Interviewer: The target is the Clp R domain of ClpC, the ATP-binding subunit of the ATP-dependent Clp protease from Staphylococcus aureus: FGRLTERAQRVLAHAQEEAIRLNHSNIGTEHLLLGLMKEPEGIAAKVLESFNITEDKVIEEVEKLIGHGQDHVGTLHYTPRAKKVIELSMDEARKLHHNFVGTEHILLGLIRENEGVAARVFANLDLNITKARAQVVKALGN

The starting design is a minibinder of 81 residues: SKKDKKLTKKQKKDLKFYEKYLKKLVDKLPELKEDAENLIKQYKSGEITPKEMKSEIFSFKVFAQVKFPDDELDKLYAKIQ

In silico complex, binder last:
Amino acid sequence: FGRLTERAQRVLAHAQEEAIRLNHSNIGTEHLLLGLMKEPEGIAAKVLESFNITEDKVIEEVEKLIGHGQDHVGTLHYTPRAKKVIELSMDEARKLHHNFVGTEHILLGLIRENEGVAARVFANLDLNITKARAQVVKALGN
Amino acid sequence: SKKDKKLTKKQKKDLKFYEKYLKKLVDKLPELKEDAENLIKQYKSGEITPKEMKSEIFSFKVFAQVKFPDDELDKLYAKIQ
Repeated sequence: FGRLTERAQRVLAHAQEEAIRLNHSNIGTEHLLLGLMKEPEGIAAKVLESFNITEDKVIEEVEKLIGHGQDHVGTLHYTPRAKKVIELSMDEARKLHHNFVGTEHILLGLIRENEGVAARVFANLDLNITKARAQVVKALGN
Repeated sequence: SKKDKKLTKKQKKDLKFYEKYLKKLVDKLPELKEDAENLIKQYKSGEITPKEMKSEIFSFKVFAQVKFPDDELDKLYAKIQ
């Protein structure tokens, strides 16, 4: 069982906060991506920034694609695609023989989940996902 | 040594809630039984701090939320906070 690092836990908390700020009814892949950018010292944010994907660009694309919601009541839940991203993150950590799940694994999960809003943001910002995966592996020291 | 550290009164109270939460979670997700038992051992021995224990419990919560929603587990988790 892979333990979420403290930074990865803050990423998930940030994602919930962003969904609330935007008046969205669920926590989607786009909110996971926003959460990653809220941790600029994490491996995921550094990799994305090396490809000119900054927090401001991600915020702009997310708001362009899905806008702000209206009055929201009730408990926020992960969307099915966001759940898939988290599952893929744990699988990426397992494949790398890591006993933890960090921001880098969440990013790899977002890259593998290729149909959600986060995938559209990556496409609109011209992220080369093959090079991004390679950069994550390089940052981990193989 | 942290491995022989005796738990404070607050930590013993928190341990009861952690055990209750993890037991209920394992009833739903039996594949996590060994991980949950190991986590409890680490907390009792002082191998992990109270802050680290809260982080570990959060990871179990996320895993449960990914597998299925369960209001009883969420309510029990809230008591740990």

Where do they meet?

Designer: Mostly along the binder's helix 3. Its Phe58 and Val62 rest against target Leu4 and Leu12, Phe63 against target Phe1 and Met90, and Val66 against target Ile86 and Glu87. Binder Leu32, Asp35, Ser59 and Phe60 also gather around Phe1. On the polar side, binder Ser55 hydrogen-bonds to target Gln9, Ser59 bonds to the backbone of target Leu4, and Glu56 forms a salt bridge with target Arg3. All structures and binding effects here are computed, with nothing measured in an experiment.

Interviewer: What does F68L do to the binder?

Designer: It is predicted to stabilize the complex, and this variant becomes the running best. Phe68, in a binder loop, has no lasting contact, while leucine grazes target Lys83. Nearby, binder Asp70 gains contact with target His77 and a salt bridge to Lys83, so the smaller side chain may help helix 4 settle against the target.

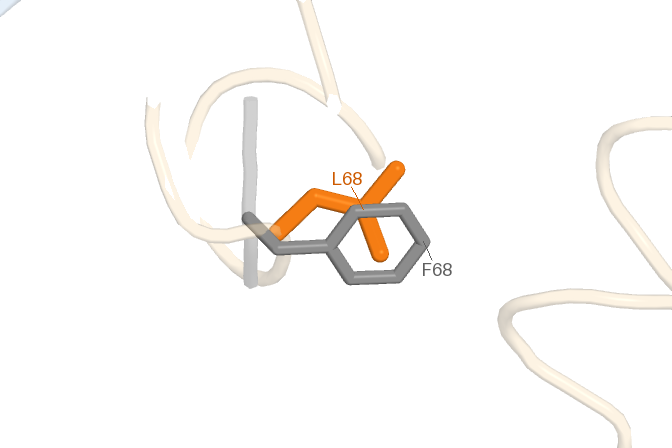
F68L is shown with the old side chain gray and the new one orange; target residues, otherwise blue, are too distant to appear. Dashes in these pictures mark polar contacts in a single prediction; some don't hold up in repeat predictions, and the text doesn't count them.

Interviewer: How about D35W, E56K and Q65E together?

Designer: Computed binding goes down. Trp35, on binder helix 2, leans on target Arg3, while binder Lys56 pairs with target Glu6 in place of the old Arg3 bridge. Binder Glu65 keeps glutamine's contact with target Tyr78 and adds a hydrogen bond to its backbone. The binder shifts, and its Ser55 loses its bonds to target Gln9. The charge reversal could drive that shift, but it is not isolated.

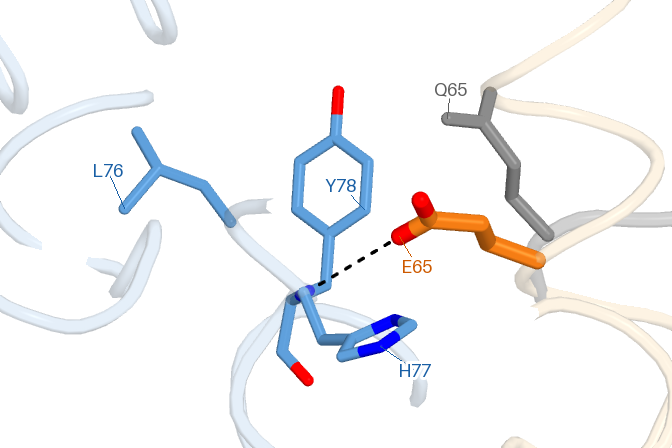
Q65E is shown beside target Leu76, His77 and Tyr78.

Interviewer: And F58T with L73K?

Designer: That variant comes out far behind in the prediction, with no reliable placement on the target. Binder Phe58 normally covers target Leu4, Gln9 and Leu12, whereas Leu73 on helix 4 only brushes target His77. Replacing a broad hydrophobic ring with small, polar threonine seems the likelier cause, though the lysine may contribute.

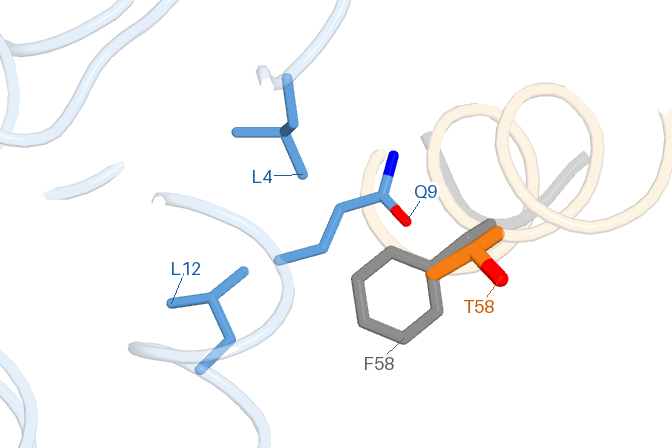
F58T appears with target Leu4, Gln9 and Leu12.

Interviewer: What happens with S55N and S59N?

Designer: Computed binding stays about level. Binder Asn55 keeps the backbone hydrogen bond with target Gln9 and reaches target Glu6. Binder Asn59 trades serine's contacts with target Phe1 and Leu4 for bonds to Gln9 and the Gly2 backbone. These may offset the loss of binder Glu56's salt bridge and Leu32's packing. Neither substitution is kept.

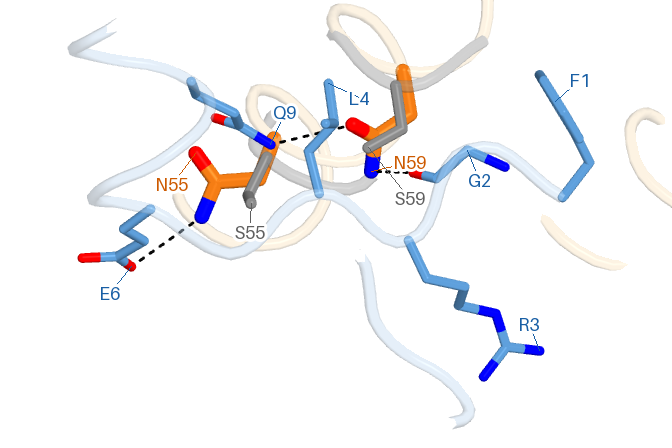
S55N and S59N are shown among target Phe1, Gly2, Arg3, Leu4, Glu6 and Gln9.

Interviewer: What about L32M and S59R?

Designer: The pair probably destabilizes the modelled complex. Binder Met32 meets target Phe1 as leucine does. Binder Arg59 also touches Phe1, but loses the bond to target Leu4 and puts a positive charge near target Arg3, whose bridge to binder Glu56 disappears. Repulsion is a plausible explanation.

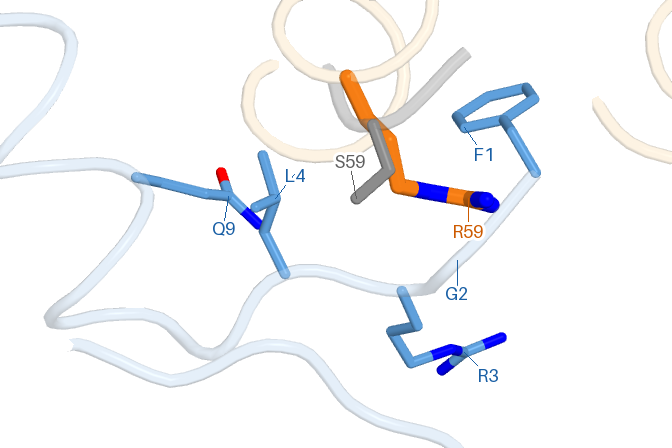
S59R is drawn with target Phe1, Arg3 and Leu4.

Interviewer: Suppose the substitutions are S59F, F60M and D74Y.

Designer: Computed binding drops steeply, and no dependable bound structure emerges. In the running best, binder Ser59 and Phe60 both contact target Phe1, and Asp74 on helix 4 hydrogen-bonds to target His77. A ring at 59 might crowd the target's first residues, but all three substitutions alter existing contacts.

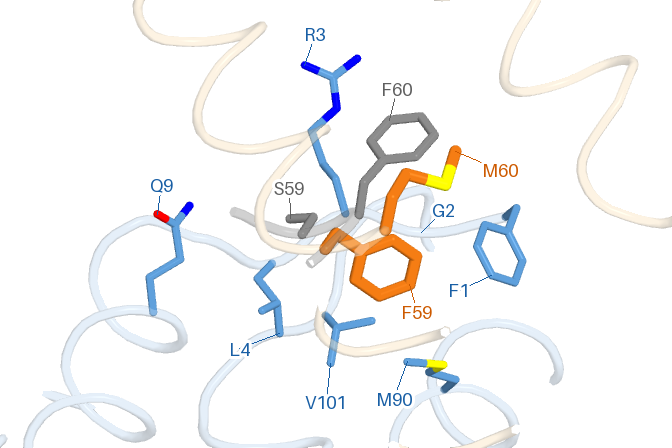
S59F and F60M appear near target Phe1, Leu4 and Met90.

Interviewer: How does L32I with V66N fare?

Designer: It falls far behind in the prediction, leaving the binder's position uncertain. Binder Val66 sits against target Lys83, Ile86 and Glu87, and asparagine would put a polar amide where valine offers only hydrocarbon. That looks more disruptive than reshaping binder Leu32 beside target Phe1, although the effects cannot be separated.

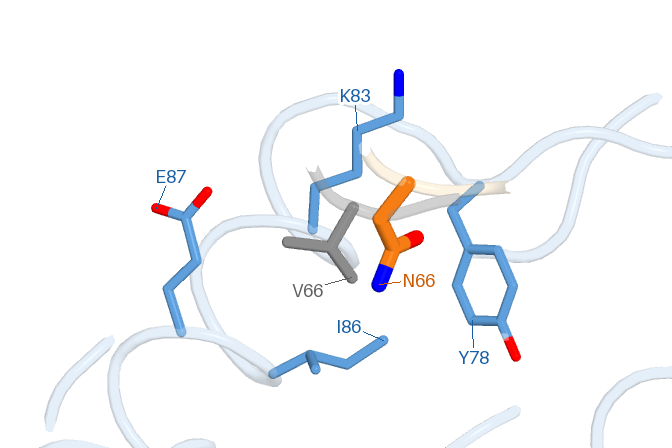
V66N is shown with target Tyr78, Lys83, Ile86 and Glu87.

Interviewer: And S55N, S59I and V66L?

Designer: They are predicted to destabilize the complex greatly, again without a trustworthy arrangement to inspect. Binder Asn55 is tolerated in the double asparagine variant, so suspicion falls on the others. Branched Ile59 has no side-chain group to hydrogen-bond with target Leu4, and Leu66 may be too long for the space beside target Ile86.

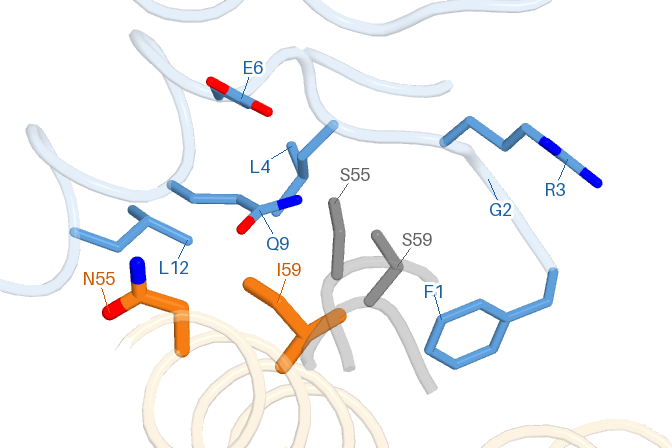
S59I and S55N are drawn near target Phe1, Leu4, Glu6 and Gln9.

Interviewer: What do S55Y and F60W do?

Designer: The prediction hardly moves, and the running best stands. Binder Tyr55 lies against target Gln9 instead of hydrogen-bonding to it, and Trp60 only skims target Phe1. Binder Ser59 loses its bond to target Leu4. New packing, of binder Phe58 on target Ala13 and binder Val62 on target Ile86, may compensate.

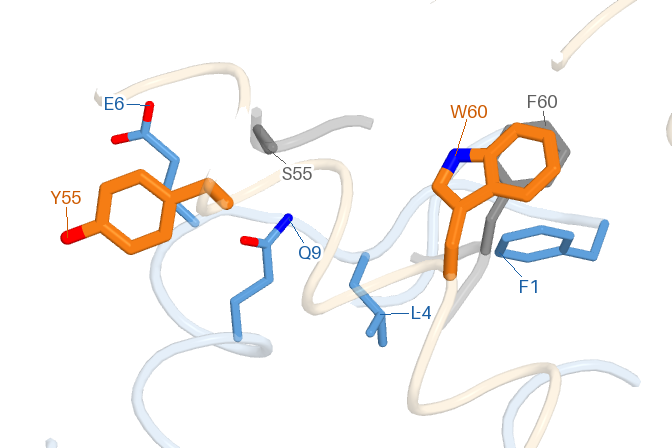
S55Y and F60W appear with target Phe1, Leu4, Glu6 and Gln9.

Interviewer: And L32Y alone?

Designer: Computed binding is essentially unchanged, so leucine stays. Tyrosine still reaches target Phe1 from helix 2, though binder Phe60 loses that contact. Binder Ser59 switches its hydrogen bond from target Leu4 to Gln9, which suggests that the Leu4 bond is replaceable.

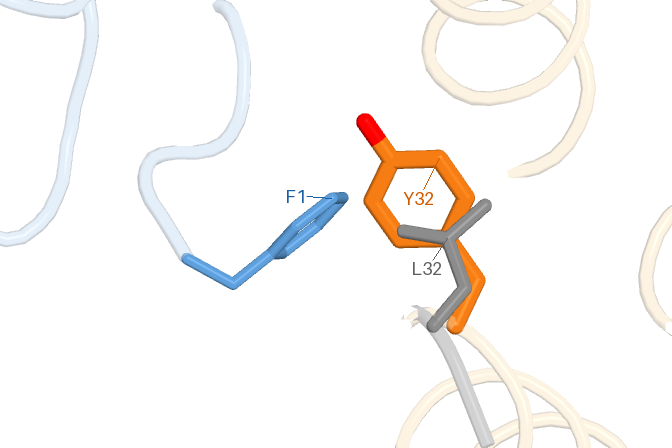
L32Y is shown next to target Phe1.

Interviewer: What about D70S?

Designer: It comes out even in the prediction and is not retained. Serine, on binder helix 4, keeps the contact with target His77 but gives up the salt bridge to target Lys83, which gains a backbone hydrogen bond with binder Leu68. The bridge seems either minor or easily compensated.

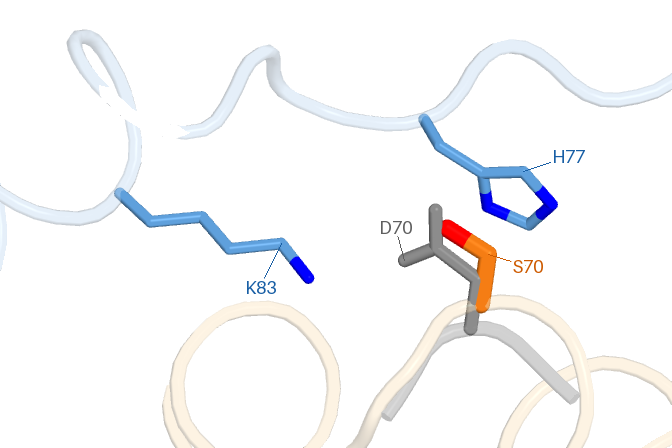
D70S is drawn with target His77 and Lys83.

Interviewer: How does S59W do by itself?

Designer: It is predicted to destabilize the complex. Tryptophan reaches target Phe1, Leu4, Ile86 and Met90, and bonds to the backbone of Gly2 in place of Leu4. Yet binder Val62 loses its packing on target Leu4, and binder Ser55 its backbone bond with target Gln9. The large ring may win its contacts at the expense of its neighbours' fit.

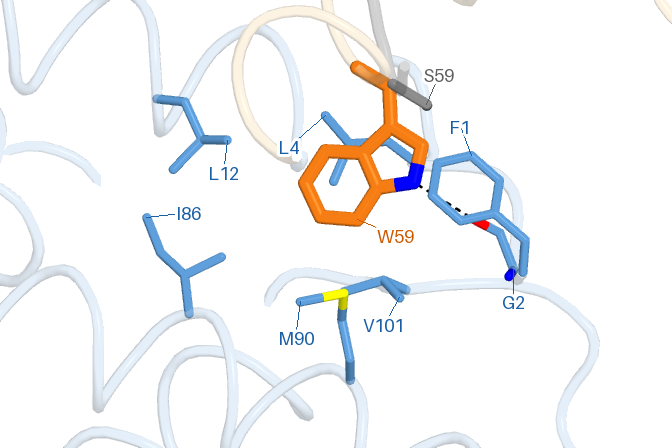
S59W appears among target Phe1, Gly2, Leu4, Ile86 and Met90.

Interviewer: What follows from S55T, K67R and D70Q?

Designer: Computed binding goes down. Binder Thr55 keeps the backbone bond with target Gln9 but not the side-chain one. Binder Arg67 and Gln70 lack the salt bridges to target Glu87 and Lys83, and Gln70 bonds to target His77 while binder Asp74 lets go. Several small polar losses may add up, despite new backbone bonds elsewhere.

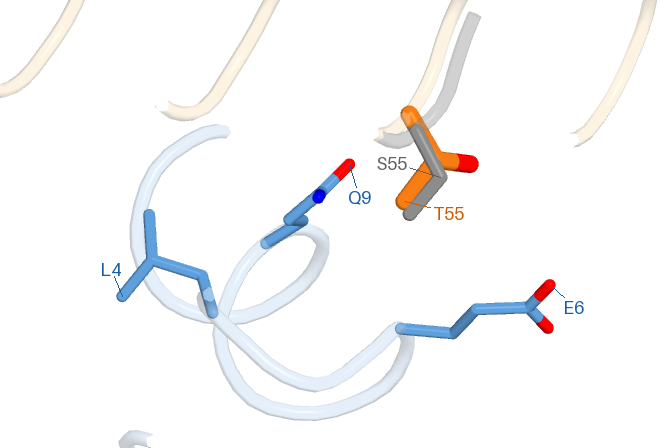
S55T is shown with target Leu4, Glu6 and Gln9.

Interviewer: And K51R with I80L?

Designer: This variant comes out far ahead in the prediction and becomes the running best. Lys51, on binder helix 3, has no regular partner, whereas arginine forms a salt bridge with target Glu6, perhaps helped by its longer reach and broad charged group. Binder position 80, on helix 4, makes no sustained target contact with either residue. The bridge is the visible gain, but Leu80 could act within the binder.

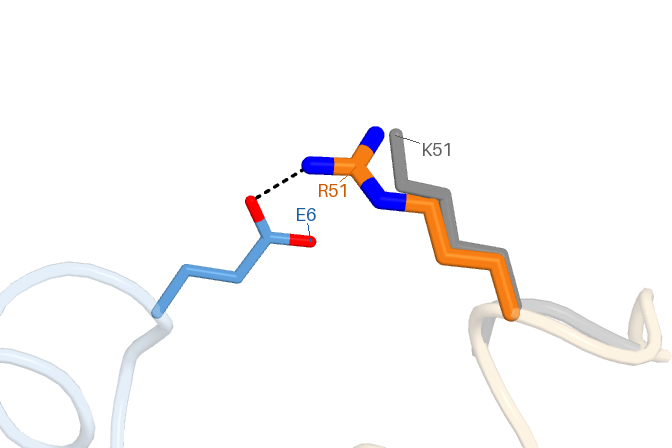
K51R is drawn beside target Glu6.

Interviewer: What about Q11D, R51K and L73V?

Designer: Computed binding holds roughly steady, and the variant is set aside. Binder position 11, on helix 1, stays off the interface, and Val73 loses leucine's faint touch on target His77. Binder Lys51 merely brushes target Glu6. Losing that bridge at no clear cost, with Leu80 still present, cautions against crediting Arg51 alone for the preceding gain.

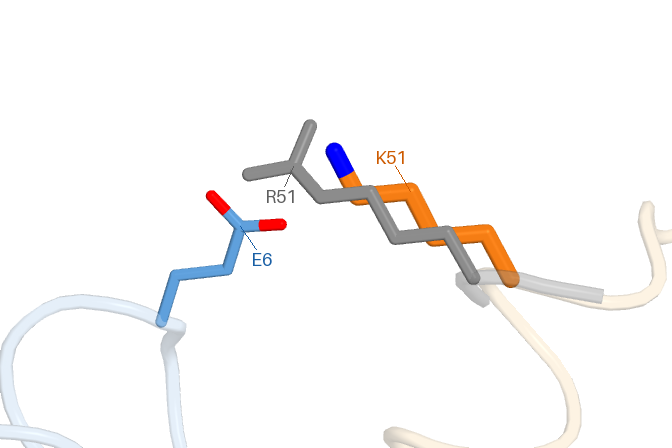
R51K is drawn beside target Glu6.

Interviewer: How do S59N, F63M and L73V fare?

Designer: They are predicted to stabilize the complex slightly, and all three join the running best. Binder Asn59 keeps serine's contacts with target Phe1 and the Leu4 backbone, adding packing on Arg3 and a hydrogen bond to Gln9. Binder Met63 covers target Phe1 and Met90 as phenylalanine does, while Val73 has no persistent contact. A compact amide that both donates and accepts hydrogen bonds may suit position 59, though its share of the gain is unknown.

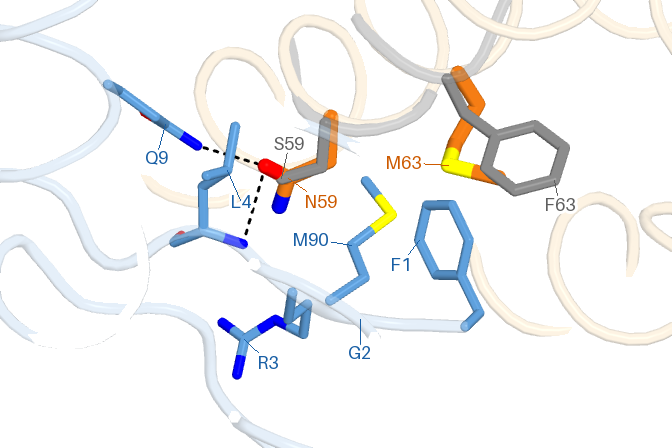
S59N and F63M appear with target Phe1, Arg3, Leu4, Gln9 and Met90.

Interviewer: And K5E, D27E and I57V?

Designer: There is no appreciable change in computed binding, and none is kept. These binder positions, in a loop, helix 1 and helix 3 respectively, do not engage the target before or after. Binder Asn59 picks up contact with target Leu4, without evident benefit.

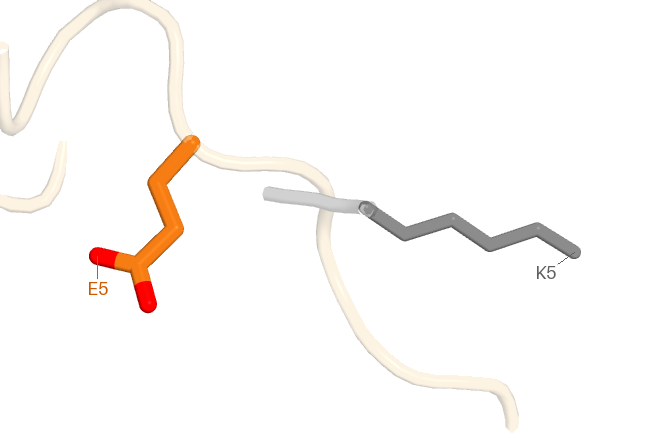
K5E is shown with the old binder overlaid on the new pose and no target residue near enough to draw.

Interviewer: What does K67E do?

Designer: It roughly ties with the running best in the prediction, so lysine remains. A salt bridge from binder helix 3 to target Glu87 becomes a pair of neighbouring negative charges, and binder Leu32 slips off target Phe1. The contacts do not explain why this costs so little.

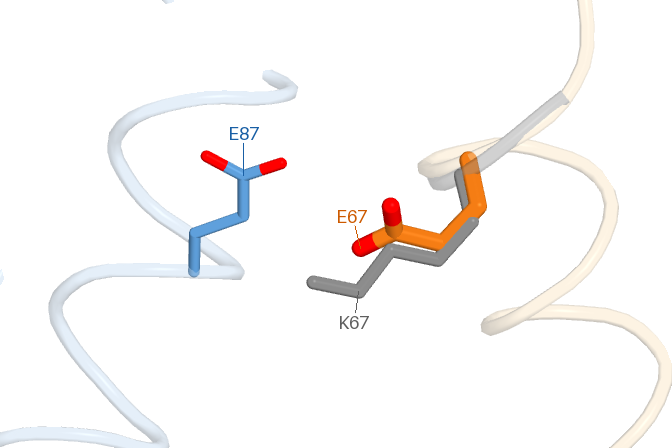
K67E is shown next to target Glu87.

Interviewer: Which design is best overall?

Designer: The one carrying K51R, S59N, F63M, F68L, L73V and I80L, which has a confidently modelled interface and predicted binding far above the starting design's: SKKDKKLTKKQKKDLKFYEKYLKKLVDKLPELKEDAENLIKQYKSGEITPREMKSEIFNFKVMAQVKLPDDEVDKLYAKLQ

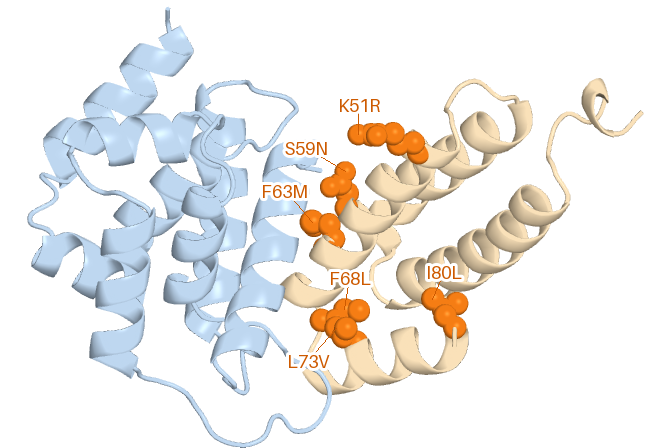
The whole final complex shows the target in pale blue, the binder in pale orange and the side chains that differ from the start as orange spheres.

Interviewer: So what does this target want from a binder?

Designer: The predictions favor a helix with a closely fitted hydrophobic face. That means binder Phe58 and Val62 over target Leu4 and Leu12, methionine or phenylalanine at 63 against target Phe1 and Met90, and compact Val66 beside target Ile86. Binder position 59 does best with a small hydrogen-bonding side chain, serine or asparagine, next to the target's first residues. They also favor Leu68 in the binder's loop, and Arg51, facing target Glu6, in combination with Leu80.

The polar rim appears more forgiving. Binder Ser55, Glu56, Lys67, Asp70 and Asp74 pair with target Gln9, Arg3, Glu87, Lys83 and His77 respectively. Single substitutions at 67 and 70 cost little, although variants that alter several rim contacts together can fall behind.

The predictions disfavor tryptophan at binder position 59, and probably other bulky, branched or positive residues there. Threonine at 58 and asparagine or leucine at 66 also look worth avoiding, though that evidence comes from combined substitutions. Extra contacts from a larger side chain appear to be a poor trade if they unseat the rest of the helix.